User: How can a small helical protein cover a surface where leucines, isoleucines and tyrosines lie among charged side chains? The target is an RNA polymerase sigma-70 factor from Flavobacteriaceae, possibly a single domain, and the binder is a 72-residue minibinder.

Target: MYKGKQHPRSLEGFKSLFDTLYPPLCLFANKYLNDMDTAEDIVQEVFIKVWEQDIQYINFYAAKSFFYKSVRNRCLDYLKSKYHRSVIQSPDIDFEKIVTEEFFLTQLTIIDTYSQLETAIKQLPTKCERIIRLSLNEYTIKEIADELAISKNTVKSQKRIAYEKLRHSLGSLLNIF

Starting binder: MEFGMMVIILILDRESGLLDPEDLEEVSKYLEKAEKYYDEDDDDYEEGERAMDKLEELFERVMAKLYRRRRQ

Here is the predicted structure of the unmutated complex.
Amino acid sequence: MYKGKQHPRSLEGFKSLFDTLYPPLCLFANKYLNDMDTAEDIVQEVFIKVWEQDIQYINFYAAKSFFYKSVRNRCLDYLKSKYHRSVIQSPDIDFEKIVTEEFFLTQLTIIDTYSQLETAIKQLPTKCERIIRLSLNEYTIKEIADELAISKNTVKSQKRIAYEKLRHSLGSLLNIF
Amino acid sequence: MEFGMMVIILILDRESGLLDPEDLEEVSKYLEKAEKYYDEDDDDYEEGERAMDKLEELFERVMAKLYRRRRQ
């Protein structure tokens, strides 16, 4: 909590950055840490630092780049500190791999793709979206059919329709790869 | 939730035409196995879990390859 001397800045702008970037940044940090609680703490620390230092950005892309690089660096510092004194590396962490720029950019690509998929899911017809949301929450076809009071064949046909719509939406977006 | 997103992306990648033939075959194989586990309520739980672990490995490799192609 910062008191006394407040910098003149937009709380609405900062809240917009937080709402947009905090969830994907936590998922991104978790790719390094495999510990969501620590991931959330690290991401929160980065947001606090940005607020306290009144860091400004030319555009959203510059802000996004800064946050992702800052979070990666803190994740790597955390892991190096945690395992520095160990003779044996954690069996779940390949330090040679995760310190590379390629790993960073691959994880960033994955997280961006998740965000694009979420946008595409929101644009589905309501019945398709409900079925996809239940599938994402690990409901089986039978459980979806029971939940929505429709046949298993209807669930299967609606999933097929949803995937086709997602393919068209994301096919356009994925072509920038 | 994250695993479900991964599965959807792999399904779409399979249809993309951008995967190497070797990767396409592996992704298709393990998506079929995982589909039995998630969608059909199959009692072969151990095979389903192995397929999911393999899909996570494939996902990281595939996404790295797609990123590299984008840089070109």

Advisor: It has to bury nonpolar surface without stranding charges away from water. All structures and outcomes here are computed, not measured. Each design is compared with the parent sequence, the best so far, and its edits carry forward only if it improves on that parent.

User: Binder Ile8 rests on target Leu117, Leu136 and Tyr163, Tyr38 grazes target Glu138 and Thr140, and Arg68 pairs with target Glu102. Does Ile8Asn/Tyr38Thr/Arg68Tyr improve predicted binding?

Advisor: No, predicted binding declines sharply, and the binder cannot be placed reliably. A polar amide in a hydrophobic patch is a plausible cause, as is removing a salt bridge, but the three edits cannot be separated.

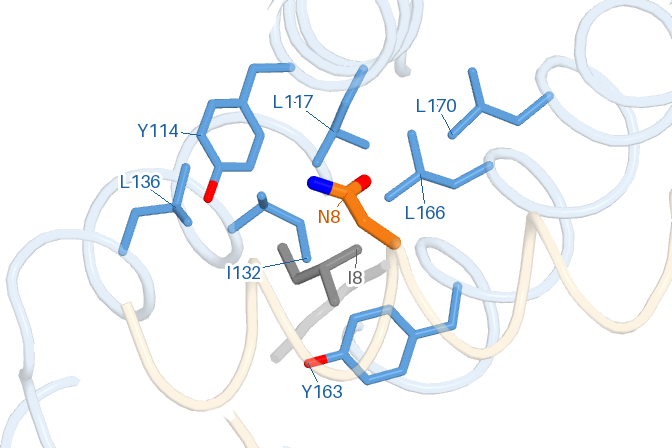
Ile8Asn, old side chain gray and new orange, is overlaid among blue target residues including Leu117, Leu136 and Tyr163. These views use one predicted model apiece and draw its polar contacts as dashes; the text follows the consensus of the predictions, so the two can differ.

User: Binder Ile9, in the first helix, lies against target Thr113, Tyr114 and Leu117. Gain, loss or no change from Ile9Met?

Advisor: A large predicted loss, with no dependable bound arrangement. Methionine is also hydrophobic, so this spot probably needs isoleucine's compact, branched shape.

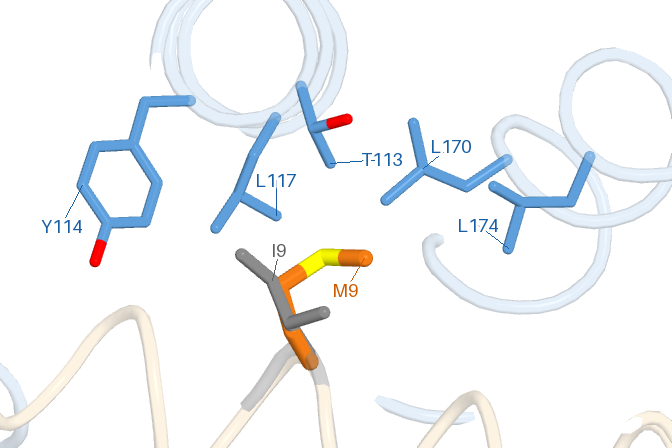
Ile9Met is shown with target residues including Thr113, Tyr114 and Leu117.

User: Binder Leu12 contacts target Leu166 and Arg167. Is Leu12Glu tolerated without loss of predicted affinity?

Advisor: No, much of the predicted affinity is lost, and the binder's position becomes uncertain. Although a nearby arginine might seem to invite an acid, the carboxylate probably faces nonpolar surface, where shedding water is costly.

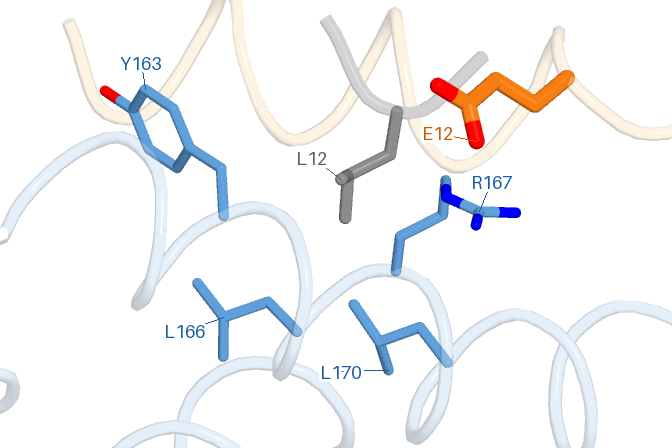
Leu12Glu is overlaid beside target Tyr163, Leu166, Arg167 and Leu170.

User: Back at binder Ile9, against target Thr113, Tyr114 and Leu117, does Ile9Leu weaken or strengthen modelled binding?

Advisor: It weakens modelled binding. Leucine reaches the same residues, but binder Met5 loses touch with target Ile121. Moving the branch outward by one carbon may disturb the helix's fit, suggesting, as methionine does, that shape matters here.

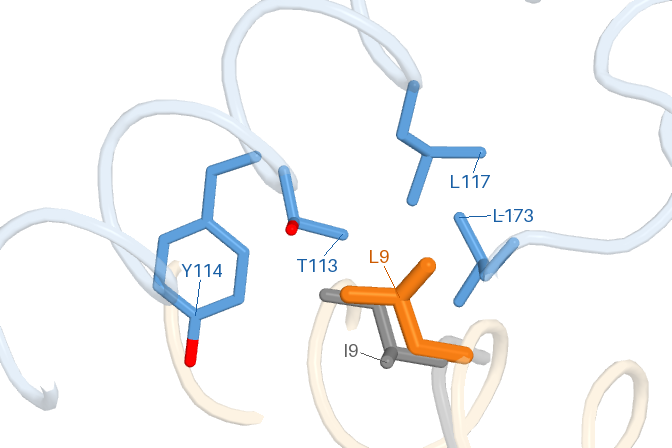
Ile9Leu appears with target Thr113, Tyr114, Leu117 and Leu173.

User: Binder Phe3, early in the first helix, has no consistent target partner. If the parent sequence acquires Phe3Arg, which way is binding expected to move?

Advisor: Upward, most likely, and by a large predicted margin, so Phe3Arg joins the parent sequence. The arginine only brushes target Glu138, too little to explain the gain. Placing positive charge near that acid may help, as may removing an exposed aromatic ring.

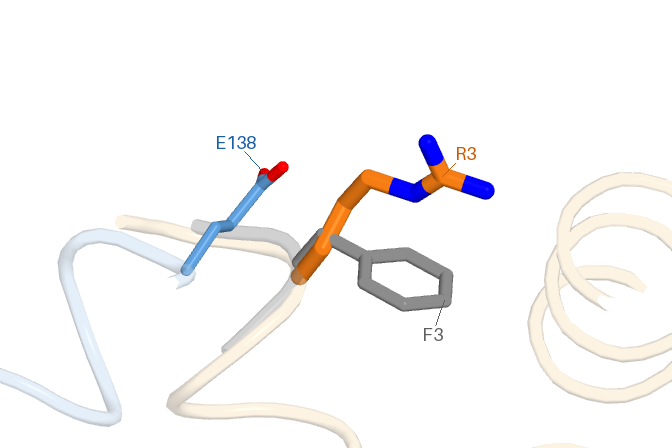
Phe3Arg is shown beside target Glu138.

User: Binder Ile11 touches target Tyr163, Glu60 hydrogen-bonds to target Gln107, and Arg70 leans on target Ile176. Does Ile11His/Glu60Leu/Arg70Ala improve computed binding over the new parent sequence?

Advisor: No, computed binding declines steeply, and the binder sits differently. His11 now meets target Leu174, Leu60 meets target Ser135 and Leu136, and Ala70 touches target Tyr114 while its backbone hydrogen-bonds to target Lys31. The original side chains probably help orient the binder, though no single edit can be blamed.

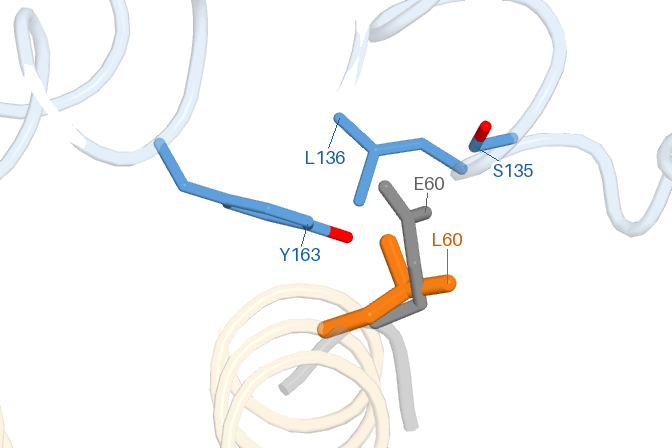
Glu60Leu is shown on superimposed binders with target Ser135, Leu136 and Tyr163.

User: Binder Met5 covers target Tyr114, Leu117 and Leu136, Leu12 now contacts target Arg167 and Leu170, and Leu66 has no regular partner. Gain, loss or no change from Met5Lys/Leu12Val/Leu66Val?

Advisor: No real change is predicted, so the parent sequence stays. Lys5 keeps methionine's partners, probably through its hydrocarbon stem. Val12 meets target Leu166 and Arg167, Val66 reaches target Thr109, and binder Ser16 replaces Glu15 against target Arg167. Nonpolar packing seems preserved, although opposing effects could cancel.

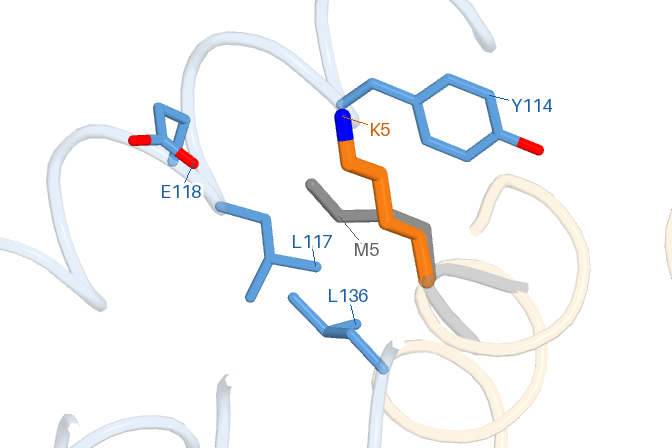
Met5Lys appears with target Tyr114, Leu117, Glu118 and Leu136.

User: Binder Met6, in the first helix, just skims target Tyr114. Is Met6Trp tolerated without loss of predicted affinity?

Advisor: No, predicted affinity falls greatly. The binder adopts another placement, in which tryptophan has no lasting target contact. The bulky ring may not fit the original arrangement.

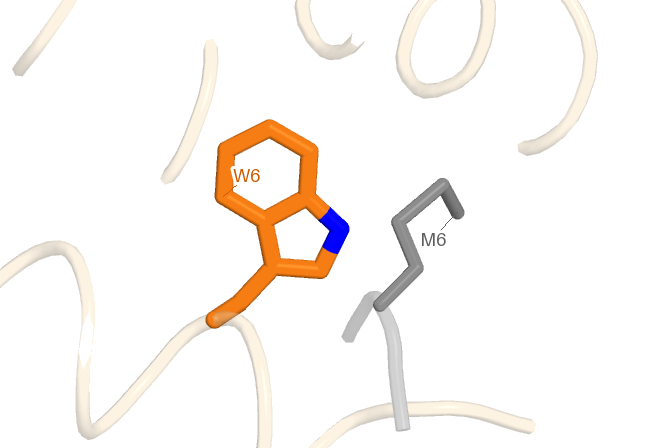
Met6Trp is shown on superimposed binders, with no target residue near enough to draw.

User: Binder Leu12 meets target Arg167 and Leu170. Asp39, in the second helix, touches target Ile141 and pairs with target Lys159, while Met63, in the third, covers target Thr109, Ile110 and Thr113. Does Leu12Phe/Asp39Arg/Met63Arg weaken or strengthen modelled binding?

Advisor: It weakens modelled binding. Phe12 adds target Tyr163 and Leu166, but Arg39 has no stable partner and Arg63 keeps only target Ile110. Binder Ile8 also leaves target Leu136, and binder Glu15 leaves target Arg167. Reversing a charge beside lysine and thinning the packing may outweigh anything the ring adds.

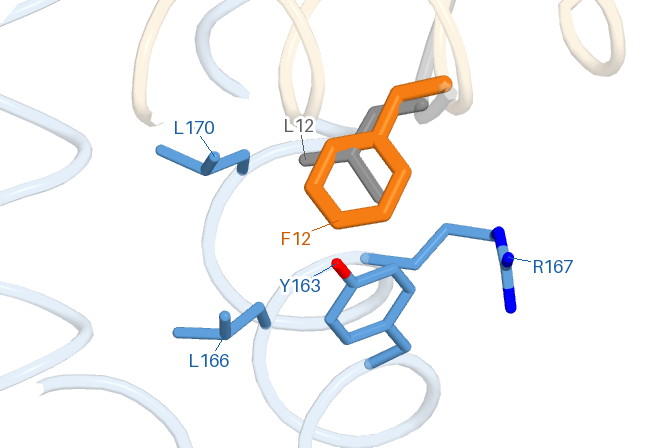
Leu12Phe is shown with target Tyr163, Leu166, Arg167 and Leu170.

User: Binder Glu15, late in the first helix, lies against target Arg167. If the parent sequence acquires Glu15Met, where does predicted binding move?

Advisor: Downward, most likely: the predicted drop is large, and no reliable placement emerges. Negative charge near the arginine may matter. The contact alone cannot explain it, since Met5Lys/Leu12Val/Leu66Val loses that contact at no overall cost.

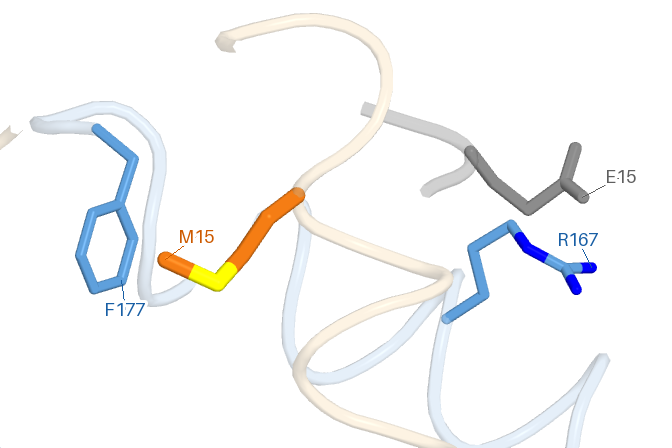
Glu15Met is overlaid beside target Arg167 and Phe177.

User: Binder Arg70, near the end of the third helix, rests on target Ile176. Does Arg70Met improve computed binding?

Advisor: No, computed binding declines heavily. The binder shifts, putting methionine against target Tyr114. The design with alanine here also moves, so a long, charged side chain may help select the original orientation.

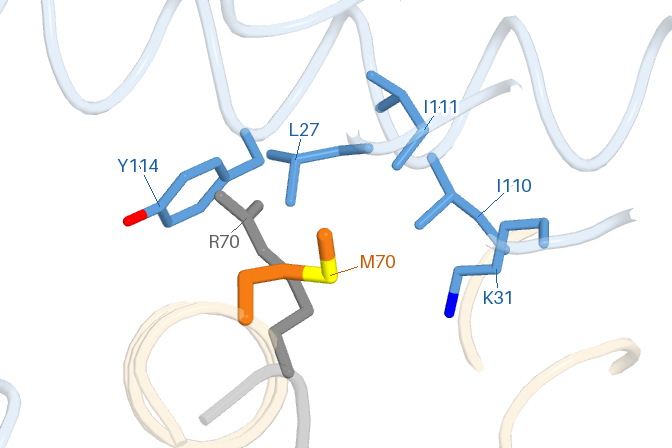
Arg70Met is shown on superimposed binders with target residues including Lys31, Ile110 and Tyr114.

User: Binder Glu2 touches target Leu27 and Tyr114 and forms a salt bridge with target Lys31. Met5 covers target Tyr114, Leu117 and Leu136, and Met52 has no consistent contact. Gain, loss or no change from Glu2Ile/Met5Tyr/Met52Leu?

Advisor: Essentially no change is predicted. Ile2 keeps the packing without the salt bridge, Tyr5 keeps methionine's partners and adds a hydrogen bond to target Glu118, and Leu52 remains unengaged. One polar interaction may compensate for the other.

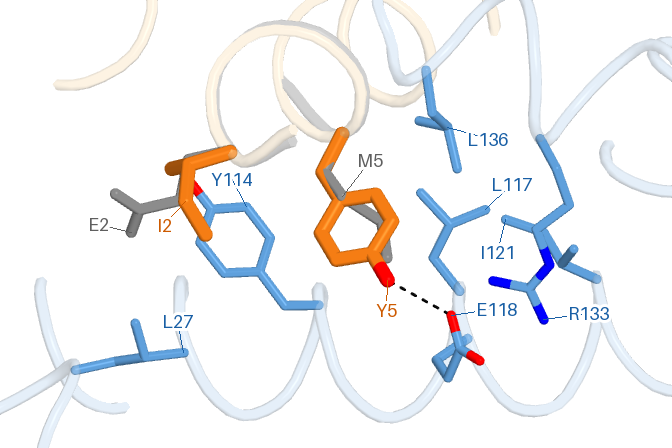
Glu2Ile/Met5Tyr appears with target residues including Leu27, Tyr114, Glu118 and Leu136.

User: Binder Glu60, in the third helix, hydrogen-bonds to target Gln107. Is Glu60Ser tolerated without loss of predicted affinity?

Advisor: Yes, with predicted affinity about unchanged. Serine only grazes target Thr106, while binder Glu15 loses target Arg167 and binder Met63 loses target Thr109. The hydrogen bond seems dispensable, perhaps because water can replace it.

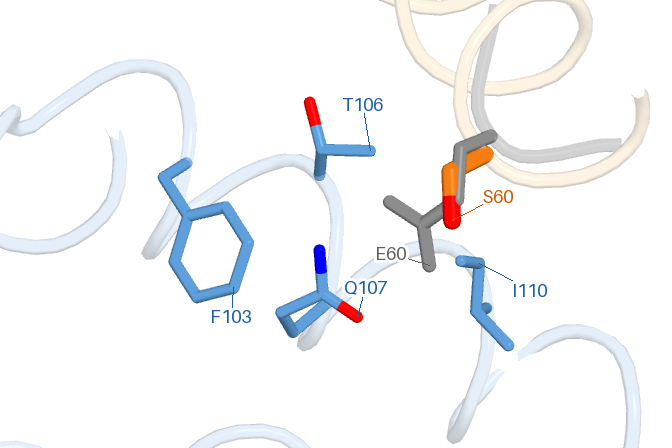
Glu60Ser is shown with target Phe103, Thr106, Gln107 and Ile110.

User: Binder Val7 has no regular partner, Asp41 in a loop pairs with target Lys152, and Tyr67 rests on target Leu105. Does Val7Phe/Asp41Gly/Tyr67Ala weaken or strengthen modelled binding?

Advisor: It strengthens modelled binding, and all three edits enter the parent sequence. Phe7 brushes target Tyr163, Gly41 gives up the salt bridge, and Ala67 still touches target Leu105. Binder Arg3, Ile8 and Tyr37 settle against target Glu138, Ile132 and Thr140 respectively, while binder Asp39 leaves target Ile141. A subtle reseating may explain the gain, but no edit can take individual credit.

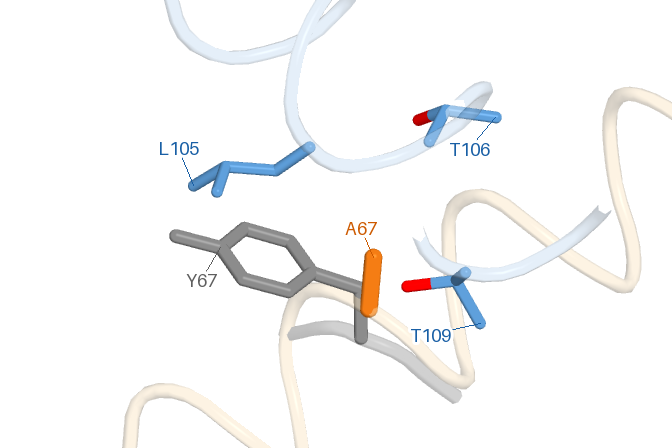
Tyr67Ala appears with target Leu105, Thr106 and Thr109.

User: Binder Arg3 now forms a salt bridge with target Glu138, Met5 covers target Tyr114, Leu117 and Leu136, and Arg71 touches target Leu105. With Arg3Lys/Met5Tyr/Arg71Ser, which way is binding expected to move?

Advisor: Probably nowhere; predicted binding stays flat. Lys3 and Ser71 disengage, while Tyr5 keeps the packing and again hydrogen-bonds to target Glu118. Binder Asp39 gains packing and a backbone hydrogen bond with target Ile141. Against that, binder Ile8 and Tyr37 lose their new contacts, and binder Tyr38 loses a hydrogen bond to target Glu138. These exchanges plausibly balance.

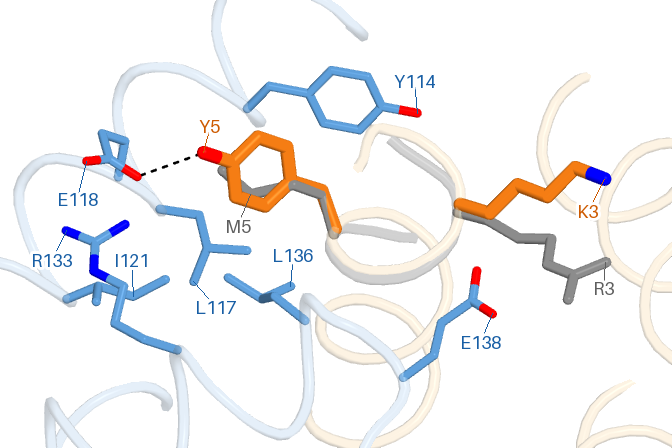
Arg3Lys/Met5Tyr is shown with target residues including Tyr114, Glu118, Leu136 and Glu138.

User: Binder Met1, just ahead of the first helix, lies on target Leu136. Does Met1Ser improve computed binding?

Advisor: No, computed binding is on a par. Serine hydrogen-bonds to the backbone of target Leu136 through both its own backbone and its side chain, apparently an even trade for methionine's packing.

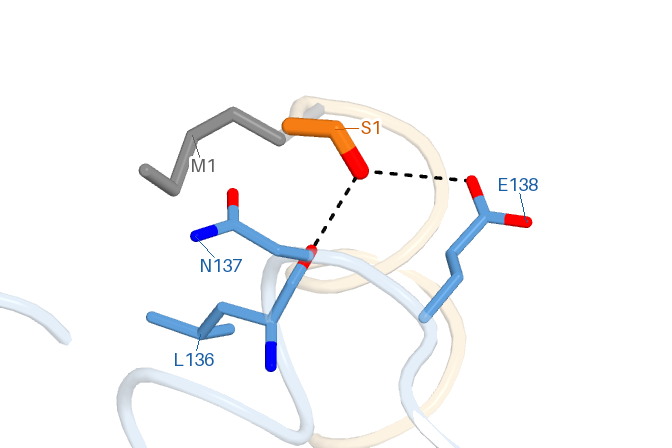
Met1Ser appears with target Leu136, Asn137 and Glu138.

User: Binder Asp13, in the first helix, makes no persistent target contact. Gain, loss or no change from Asp13Leu?

Advisor: A predicted gain, so the edit is kept. Leucine lightly touches target Leu174, and binder Arg70 gains a salt bridge with target Asp112, while binder Leu12 and Leu66 lose target Tyr163 and Thr109 respectively. Removing a charge beside nonpolar surface may help, as may leucine's greater preference for helices.

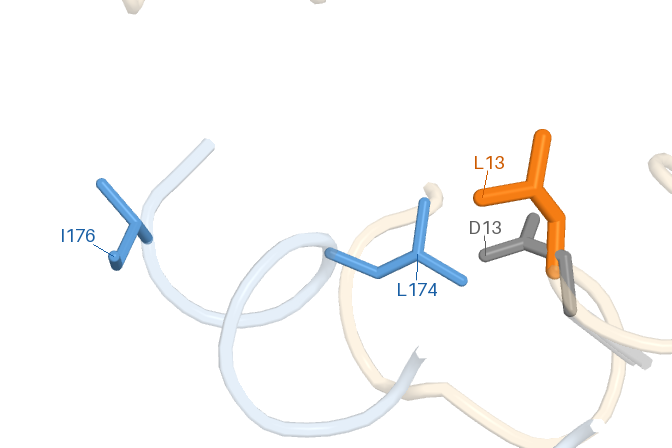
Asp13Leu is shown beside target Leu174 and Ile176.

User: Which design comes out best overall?

Advisor: The one carrying Phe3Arg/Val7Phe/Asp13Leu/Asp41Gly/Tyr67Ala, which ranks far above the start and has a confidently predicted interface.

Its sequence: MERGMMFIILILLRESGLLDPEDLEEVSKYLEKAEKYYDEGDDDYEEGERAMDKLEELFERVMAKLARRRRQ

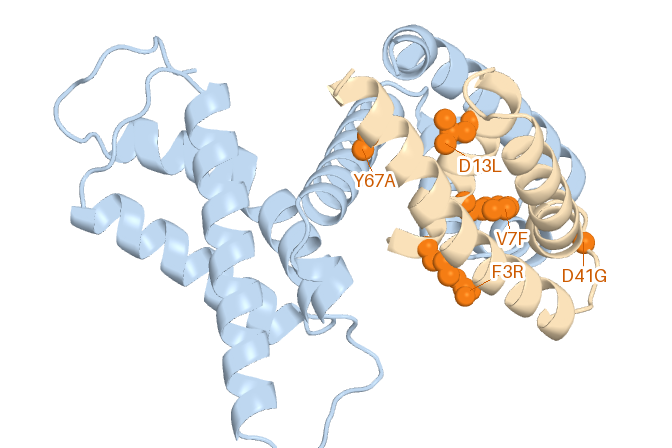
The whole final complex shows the target in pale blue, the binder in pale orange and side chains that differ from the start as orange spheres.

User: What does this target want from a binder?

Advisor: The predictions favor a hydrophobic face on the first helix, with binder Met5, Ile8, Ile9, Ile11 and Leu12 covering target Tyr114, Leu117, Leu136, Tyr163 and Leu166. Position 9 prefers isoleucine over leucine or methionine, position 12 suits a nonpolar side chain, and position 13 does better with leucine than aspartate. Position 5 accepts lysine or tyrosine, at least alongside other edits. On the third helix, binder Phe59 and Met63 extend the nonpolar face over target Ile110.

Around that core, the predictions favor complementary charges: binder Arg3 near target Glu138, Glu15 near target Arg167, Asp39 near target Lys159, and Arg70 near target Asp112. Binder positions 1 and 60 each tolerate serine. The choices predicted to be worth avoiding are phenylalanine at 3, tryptophan at 6, glutamate at 12 and methionine at 9, 15 or 70, along with, less certainly, polar or charged replacements at 8, 11 and 63.